The binder covered a broad surface of exposed strands, flanking helices and loops on an RsmG family class I SAM-dependent methyltransferase from Neosynechococcus sphagnicola. Every structure and outcome described here was computed, so the effects are plausible predictions that no experiment has checked.

Target sequence: MARLQHLQTTLQLKNLRPLVGRSEQVGQLPPHRGAYDLALVRAVGTASVCVEYALPLLRERGVAILYRGQWTGEDTTALAPVVEQLGGRITAIEAIVTPISQSIRHYVSLEKQRSTPADFPRAVGIPAKYPL

Starting minibinder, 81 residues: MSKKEEIDELKWAIQVLKKNKKPLETKDDPLVIIVIPAKSKKDIKFALDFSQIIQPIFKKSKKYNVALAFYEDDDDDDDDD

The two are predicted to dock like this:
């Protein structure tokens, strides 16, 4: 925490509020649950885990963007019911070629349609151990 | 090179965000959260660089519009080998 605040001051970053904690806990906290217009999720586990971390944070009609690598139709089929269970809808999945490495990566865009059930995100460690 | 790969990833992330900014066009001061690992200096630096680079997309925002969620996802190091 102290290191992040020091870097923030050194880099003169504005409009940034560092928040260190488990996504499972943050998604249950009233200042954060349902509070965000946009959630950007990168490198935090499987796609279903990313959804469980992101959707509880969004206000109705808020958007989550999951930054993913490879993606198949099978991944979409597996993810769609999880997204719907948690109150969202998949609105876009696109392949994008990265500008320097020329790698093919994907993003998944979600929109919050209705409230996420109160039990989600589940307790710390459960989403990673038992992904939906 | 590691620096070039980092720049590549930041540019890719910006491309994605630009294609998906429509839901935010009607809001003057959107609140954004970035959910990313916070295990290393590299993770933290990437999150800060990304936060700084996306600010022009939210040009009308004048307040705390970006919140970073840093989470520690592993704490199972209970042996000492």
């Amino acid at each position: 925490m102290a290191r992040l605040q020091h870097l923030q001051t050194t880099l003169q970053l504005k409009n940034l509020r560092p928040l260190v904690g488990r996504s499972e806990q943050v998604g249950q906290l009233p200042p954060h649950r349902g509070a965000y217009d946009l959630a950007l999720v990168r490198a935090v586990g499987t796609a279903s885990v990313c959804v469980e971390y992101a959707l509880p944070l969004l206000r109705e009609r808020g958007v989550a963007i999951l930054y993913r690598g490879q993606w198949t139709g099978e991944d979409t089929t597996a993810l769609a019911p999880v997204v719907e269970q948690l109150g969202g809808r998949i609105t876009a999945i696109e392949a994008i070629v990265t500008p320097i490495s020329q790698s093919i990566r994907h993003y998944v865009s979600l929109e919050k349609q209705r409230s996420t059930p109160a039990d989600f995100p589940r307790a710390v460690g459960i989403p990673a151990k038992y992904p939906l | 090179m590691s620096k070039k790969e980092e720049i590549d990833e930041l540019k890719w992330a910006i491309q994605v965000l630009k294609k998906n900014k429509k839901p935010l066009e009607t809001k003057d001061d959107p609140l954004v959260i970035i959910v990313i690992p916070a295990k290393s200096k590299k993770d933290i630096k990437f999150a800060l660089d990304f936060s700084q680079i996306i600010q022009p997309i939210f040009k009308k925002s004048k307040k705390y519009n970006v919140a970073l969620a840093f989470y520690e996802d592993d704490d199972d190091d209970d042996d000492d080998d």

Each binder strand paired with a stretch of target backbone, one along target Asp37 to Arg42 and the other along target Asn15 to Gly21. The binder's first helix lay against target Tyr67, Tyr107 and the loop around Ile100, while its second faced target Leu7 and Leu11. Each design was made from, and compared with, the best one so far, called the reference. All edits were to the binder.

The first design combined p.Pro30Tyr, p.Ile54Glu and p.Lys63Glu, and was predicted to be very harmful. Binder Pro30 had rested against target Asp37, while binder Ile54 grazed target Leu40 and binder Lys63 had no lasting partner. The edited binder could not be placed reliably, leaving no new contacts to interpret.

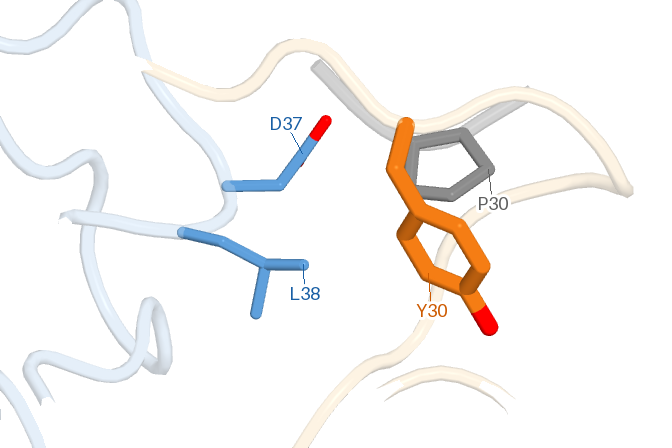
The p.Pro30Tyr edit near target Asp37 and Leu38, with the old side chain gray, the new one orange and target residues blue. Each close-up shows one of several predicted models, with close polar atoms joined by dashes; some don't hold up in repeat predictions, and the text doesn't count them.

Together, p.Glu9Asp, p.Leu24Asn and p.Leu68Val were predicted to be severely harmful. Binder Glu9 had formed salt bridges with target Arg42 and Arg105, and binder Leu24 and Leu68 had touched target Leu38 and Leu16, respectively. Shorter or more polar side chains may have failed to maintain these contacts, but no dependable binding arrangement emerged to show it.

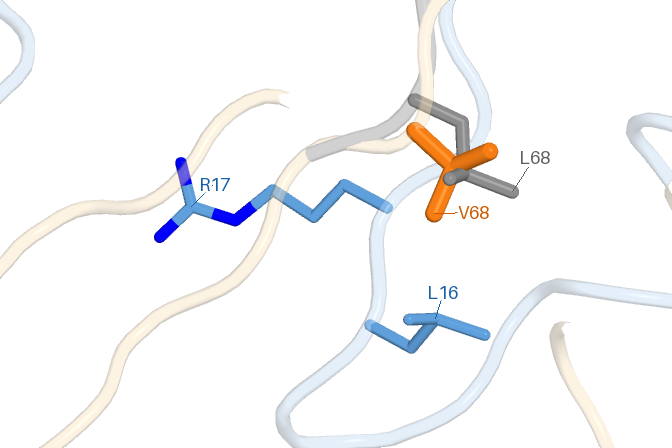
The p.Leu68Val edit near target Leu16 and Arg17.

On its own, p.Val35Ile was predicted to be harmless, though no improvement. Isoleucine kept the backbone hydrogen bonds to target Leu40 and Arg42 and reached beyond target Val41 to Val44 and Tyr53. There was apparently room for another branched, strand-favoring residue. The reference stayed unchanged.

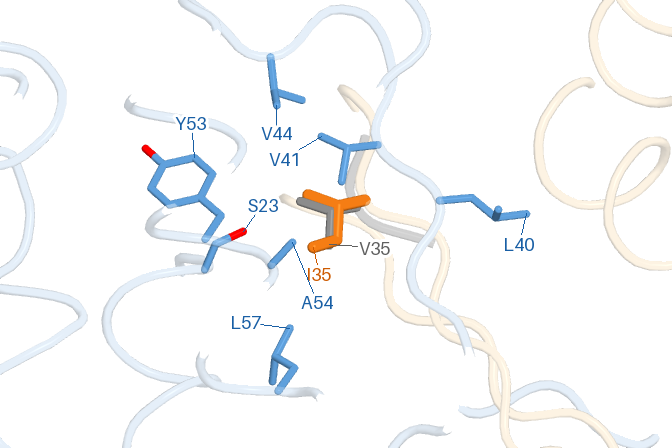
The p.Val35Ile edit among target residues including Val41, Val44 and Tyr53.

The edits p.Val16Ala, p.Lys41Glu and p.Leu48Asn were predicted to be harmful as a set. Binder Ala16 only brushed target Tyr67 and Tyr107, which valine had covered, and binder Asn48 gave up leucine's contacts with target Leu4, Leu7 and Leu11. Binder Glu41 gained a salt bridge to target Arg3. Lost nonpolar packing was one possible cause, although the effects could not be separated.

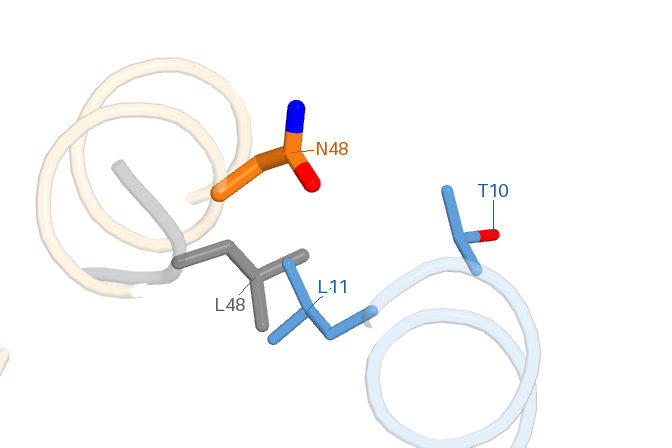
The p.Leu48Asn edit near target Thr10 and Leu11, with the old binder laid onto the new pose.

With p.Asn65Tyr, the predicted effect was neutral. Asparagine had skimmed target Asn15, and tyrosine merely skimmed Asn15 and Arg17. The ring seemed to find little to hold, and the edit was not kept.

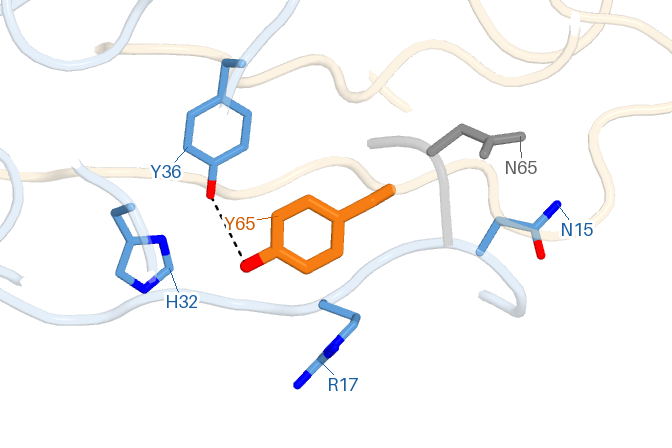
The p.Asn65Tyr edit near target Asn15, Arg17, His32 and Tyr36.

A design with p.Ile33Leu, p.Leu48Phe and p.Phe70Tyr was predicted to be harmful. Binder Leu33 lost contact with target Ala39, and binder Phe48 left target Leu4 and Leu7, lying against Leu11 and Leu13. Binder Tyr70 lacked the backbone pairing with target Gly21. These chemically conservative edits may have fitted less well through shape.

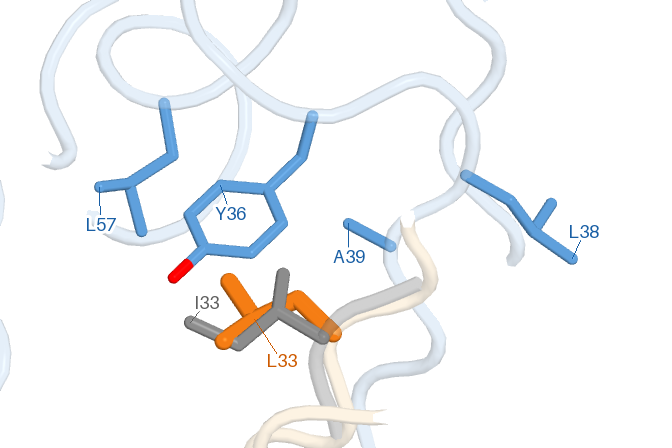
The p.Ile33Leu edit near target Tyr36, Leu38, Ala39 and Leu57.

Combining p.Leu24Ser, p.Lys63Arg and p.Asp75Thr was also predicted to be harmful. Small, polar serine lost the contacts of binder Leu24 with target Asp37 and Leu38, and the binder shifted. Neither other position held the target before or after, making the missing leucine the likeliest, though unproven, cause.

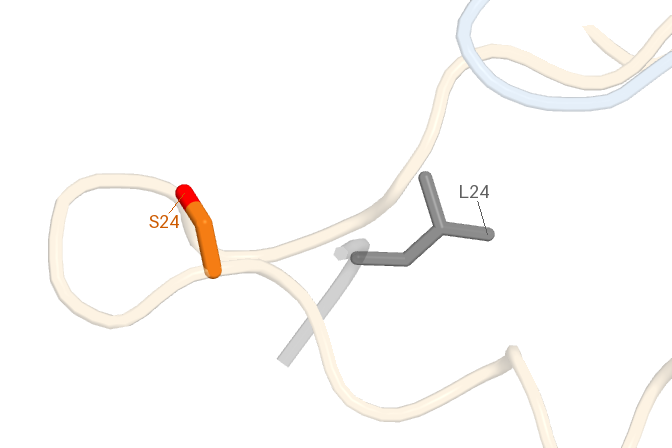
The p.Leu24Ser edit, with the old binder laid onto the new pose and no target residue close enough to draw.

The combination of p.Glu9Gln, p.Tyr64Leu and p.Val66Ile was predicted to be harmless, without displacing the reference. Binder Gln9 traded glutamate's salt bridges for a hydrogen bond to target Arg42, and binder Leu64 largely withdrew from target Asn15 and Arg17. Binder Ile66 added contact with target Leu16. Gains and losses may have canceled, but the charge at binder position 9 appeared dispensable in this setting.

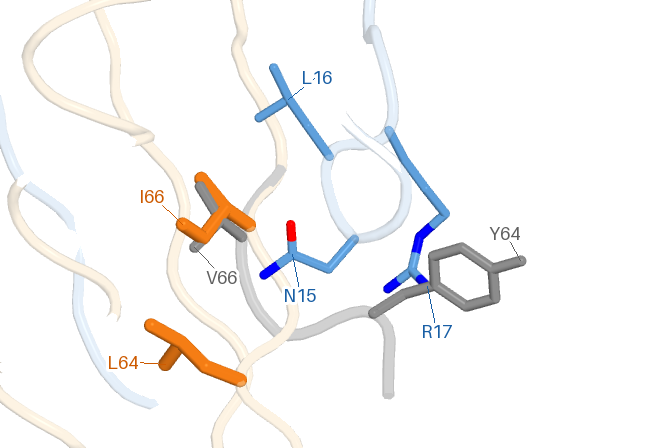
The p.Val66Ile and p.Tyr64Leu edits near target Asn15, Leu16 and Arg17.

Next came p.Val35Glu, p.Gln55Leu and p.Ala69Thr, jointly predicted to be harmful. Binder Glu35 kept its backbone pairing but put a charge beside nonpolar target Val41, a possible penalty. Binder Leu55 exchanged a hydrogen bond to the backbone of target Lys14 for contact with target Leu13 and Leu16. Binder Thr69 gained a hydrogen bond to the backbone of target Leu19.

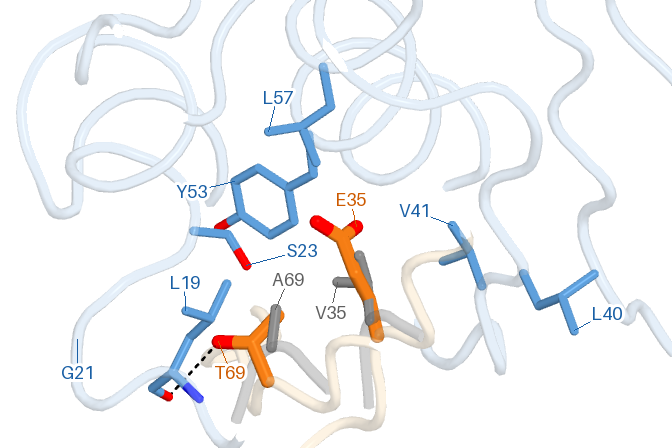
The p.Val35Glu and p.Ala69Thr edits among target residues including Leu19, Val41 and Tyr53.

The single edit p.Ile54Lys was predicted to be very harmful. Binder Ile54 had only grazed target Leu40, yet with lysine the complex had no reliable arrangement. The same had happened in the design carrying glutamate here, suggesting that this position needed a nonpolar side chain, perhaps to support the binder's own fold.

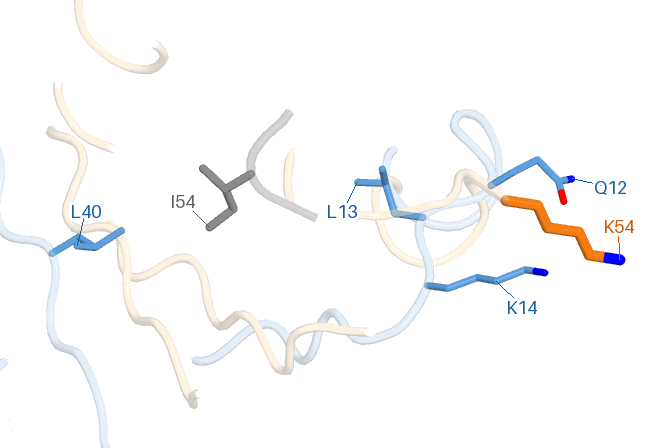
The p.Ile54Lys edit, laid onto the earlier design's pose, near target Gln12, Leu13, Lys14 and Leu40.

For p.Asp73Asn, the prediction was a helpful effect. Aspartate had hardly reached target Arg22, whereas asparagine settled against it, and binder Gln55 gained contact with target Leu13. Removing a charge from the binder's acidic tail may have let the loop sit better, even beside an arginine. This design became the reference.

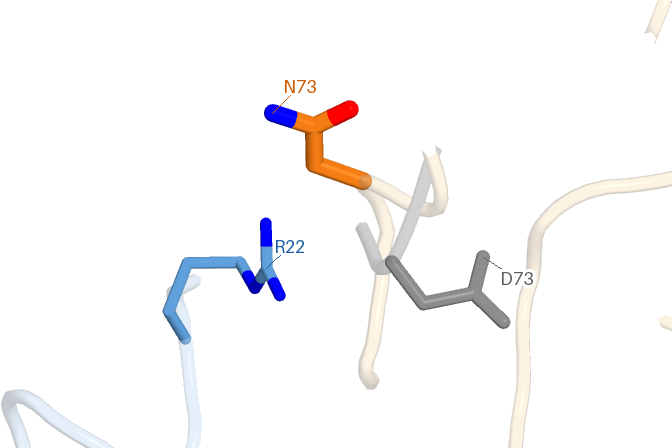
The p.Asp73Asn edit beside target Arg22.

Introducing p.Val16Met, p.Ala69Tyr and p.Asn73Tyr was predicted to be strongly harmful. Binder Tyr69 reached well beyond alanine, spreading over target Leu19, Gly21, Ser23 and Val26 and adding hydrogen bonds. However, binder Tyr73 lost target Arg22, binder Met16 moved off target Tyr67, and binder Glu9 and Trp12 both lost target Arg105. Disturbance of the first helix may have outweighed any local gain.

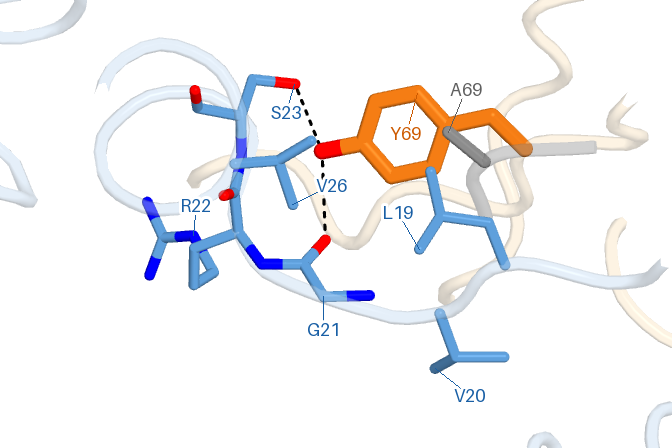
The p.Ala69Tyr edit near target Leu19 to Ser23 and Val26.

By itself, p.Pro37Leu was predicted to be very harmful. Proline had fitted against target Ala43 and Val44, but leucine made only glancing contact there. The compact, rigid ring probably shaped the end of the binder's first strand in a way that a flexible side chain could not.

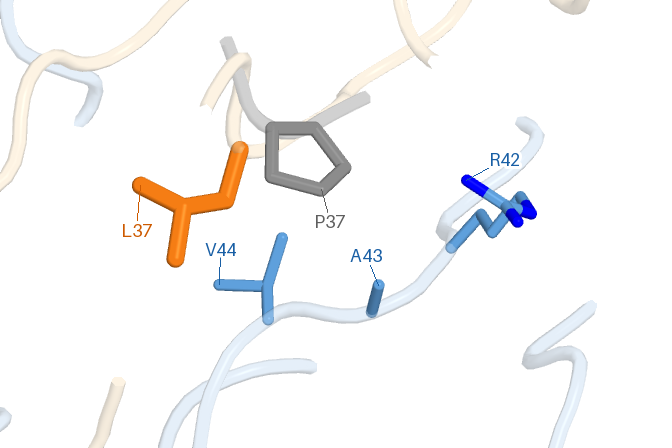
The p.Pro37Leu edit near target Arg42, Ala43 and Val44.

The edit p.Tyr64Phe was predicted to be harmful. Tyrosine had lightly touched target Asn15, and phenylalanine made a backbone hydrogen bond to it, while binder Pro37 lost target Val44. These contacts did not clearly explain the cost of removing a hydroxyl group.

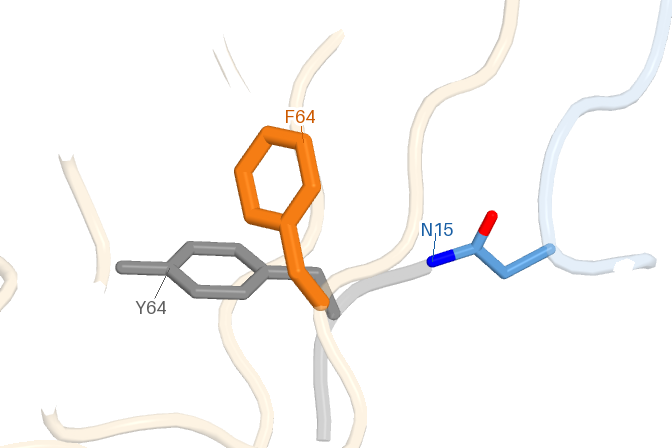
The p.Tyr64Phe edit beside target Asn15.

Made together, p.Ile33Val, p.Ala69Phe and p.Tyr71Ser were predicted to be helpful. Binder Phe69 covered target Leu19, Gly21, Ser23 and Val26, where alanine had scarcely reached Leu19. Binder Val33 kept its strand pairing but released target Leu57, and binder Ser71 replaced tyrosine's contacts with target Arg22 and Val44 by a hydrogen bond to target Ser23. The smaller residues may have made room for the ring, which could explain the contrast with the Tyr69 design, but no edit was isolated. All were carried into the new reference.

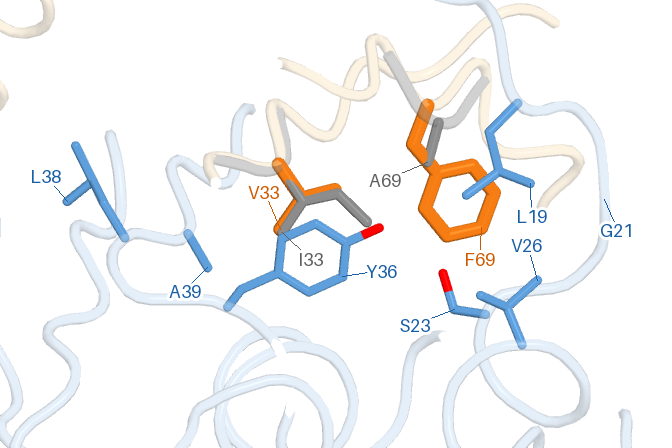
The p.Ile33Val and p.Ala69Phe edits among target residues including Leu19, Val26, Tyr36 and Ala39.

A harmful effect was predicted for p.Pro23Leu. Leucine reached target Val63, where proline had no lasting contact in the reference, but binder Leu24 lost target Asp37 and binder Gln55 lost target Thr10 and Leu11. Replacing proline may have altered the end of the first helix and the binder's seating.

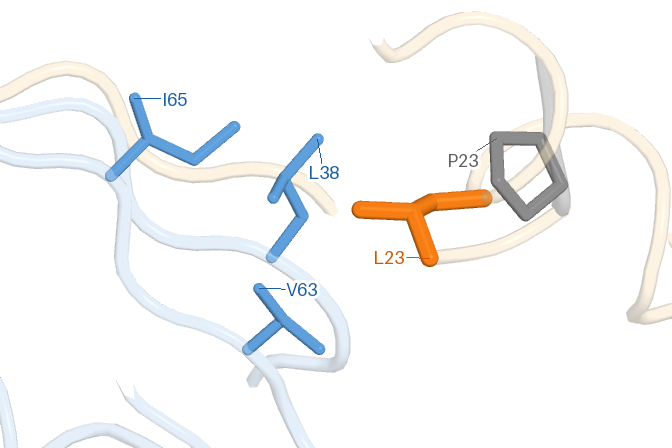
The p.Pro23Leu edit near target Leu38, Val63 and Ile65.

The design carrying p.Phe50Tyr was predicted to be severely harmful. Unlike phenylalanine in the reference, tyrosine touched target Leu40 and hydrogen-bonded to target Tyr67. Meanwhile, binder Ile44 and Ala47 lost target Arg3 and Leu7, respectively. Accommodating the hydroxyl may have pulled the second helix away from its partners.

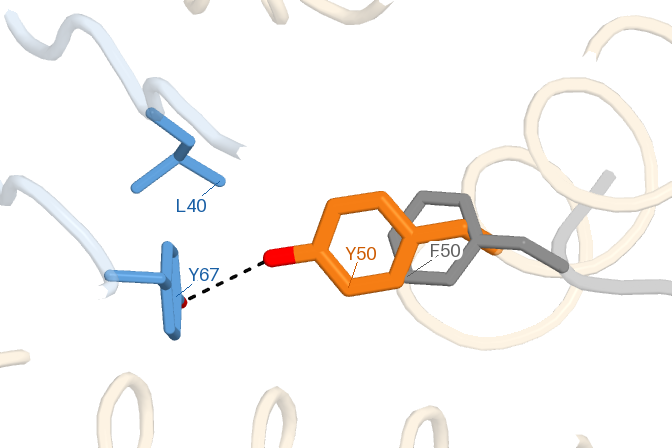
The p.Phe50Tyr edit near target Leu40 and Tyr67.

Tried alone, p.Lys41Glu was predicted to be very harmful. Lysine had only brushed target Arg3, and glutamate formed a salt bridge with it, as it had earlier. Yet binder Ala47 lost target Leu7 and binder Ile54 lost target Leu16. An exposed ion pair was apparently poor compensation for this nonpolar packing.

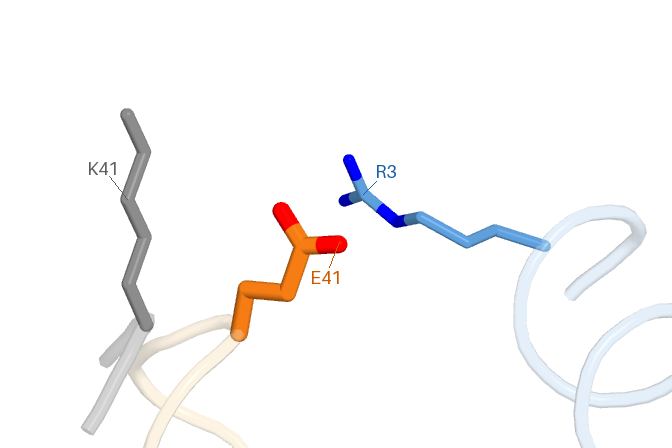
The p.Lys41Glu edit beside target Arg3, with the old binder laid onto the new pose.

The edits p.Val32Arg, p.Lys45Glu and p.Phe70Ile were collectively predicted to be strongly harmful. Binder Arg32 still touched target Leu38, and binder Glu45 gained only a faint contact with target Arg3. Binder Ile70 retained target Val20 but lost phenylalanine's reach to target Leu4, Leu7 and Pro18. Both the uncovered patch and the new charge beside a leucine could have contributed.

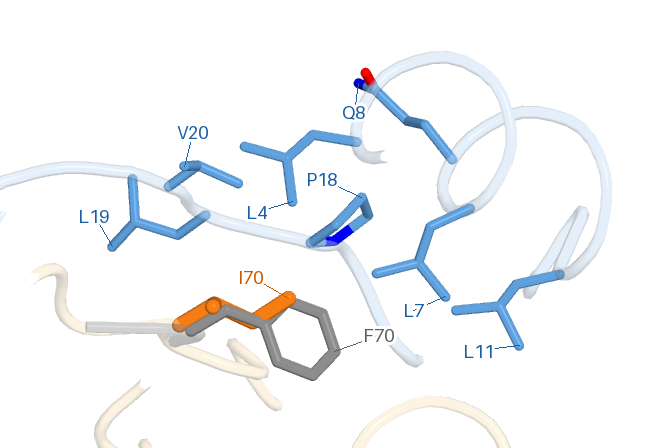
The p.Phe70Ile edit among target residues including Leu4, Leu7, Pro18 and Val20.

The best design overall carried p.Ile33Val, p.Ala69Phe, p.Tyr71Ser and p.Asp73Asn. It was predicted to be far better than the start, with a confidently modeled interface.

Final sequence: MSKKEEIDELKWAIQVLKKNKKPLETKDDPLVVIVIPAKSKKDIKFALDFSQIIQPIFKKSKKYNVALFFSENDDDDDDDD

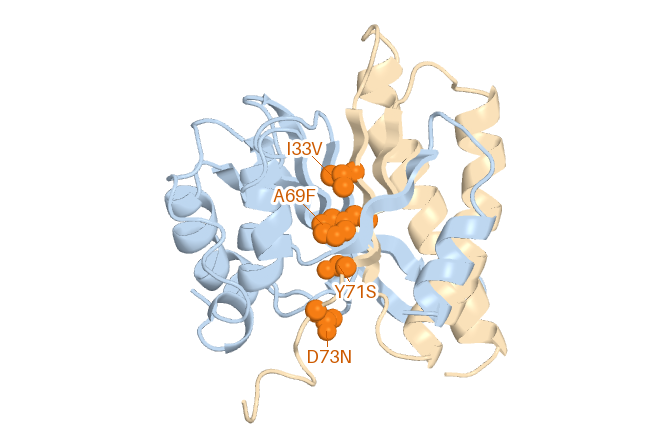
The final complex, with the target pale blue, the binder pale orange and side chains that differ from the start as orange spheres.

For this target, the predictions favored backbone pairing through binder residues 31 to 35 and 66 to 72, supported by well-fitted nonpolar side chains. On the binder, these included valine or isoleucine at 35, proline at 37, leucine at 24 and 48, and phenylalanine at 70. Phe69 over target Leu19 and Val26 was favored in company with Val33 and Ser71, as was neutral Asn73 near target Arg22. The first helix retained Trp12 and Val16 against target Tyr67, with binder Asp8 hydrogen-bonded to target Thr98 and Ser101.

The predictions argued against a charge at binder position 54, leucine in place of Pro23 or Pro37, and swapping phenylalanine and tyrosine at 50 or 64. They also disfavored glutamate at 41, one of several cases in which a new contact came with losses elsewhere in the interface.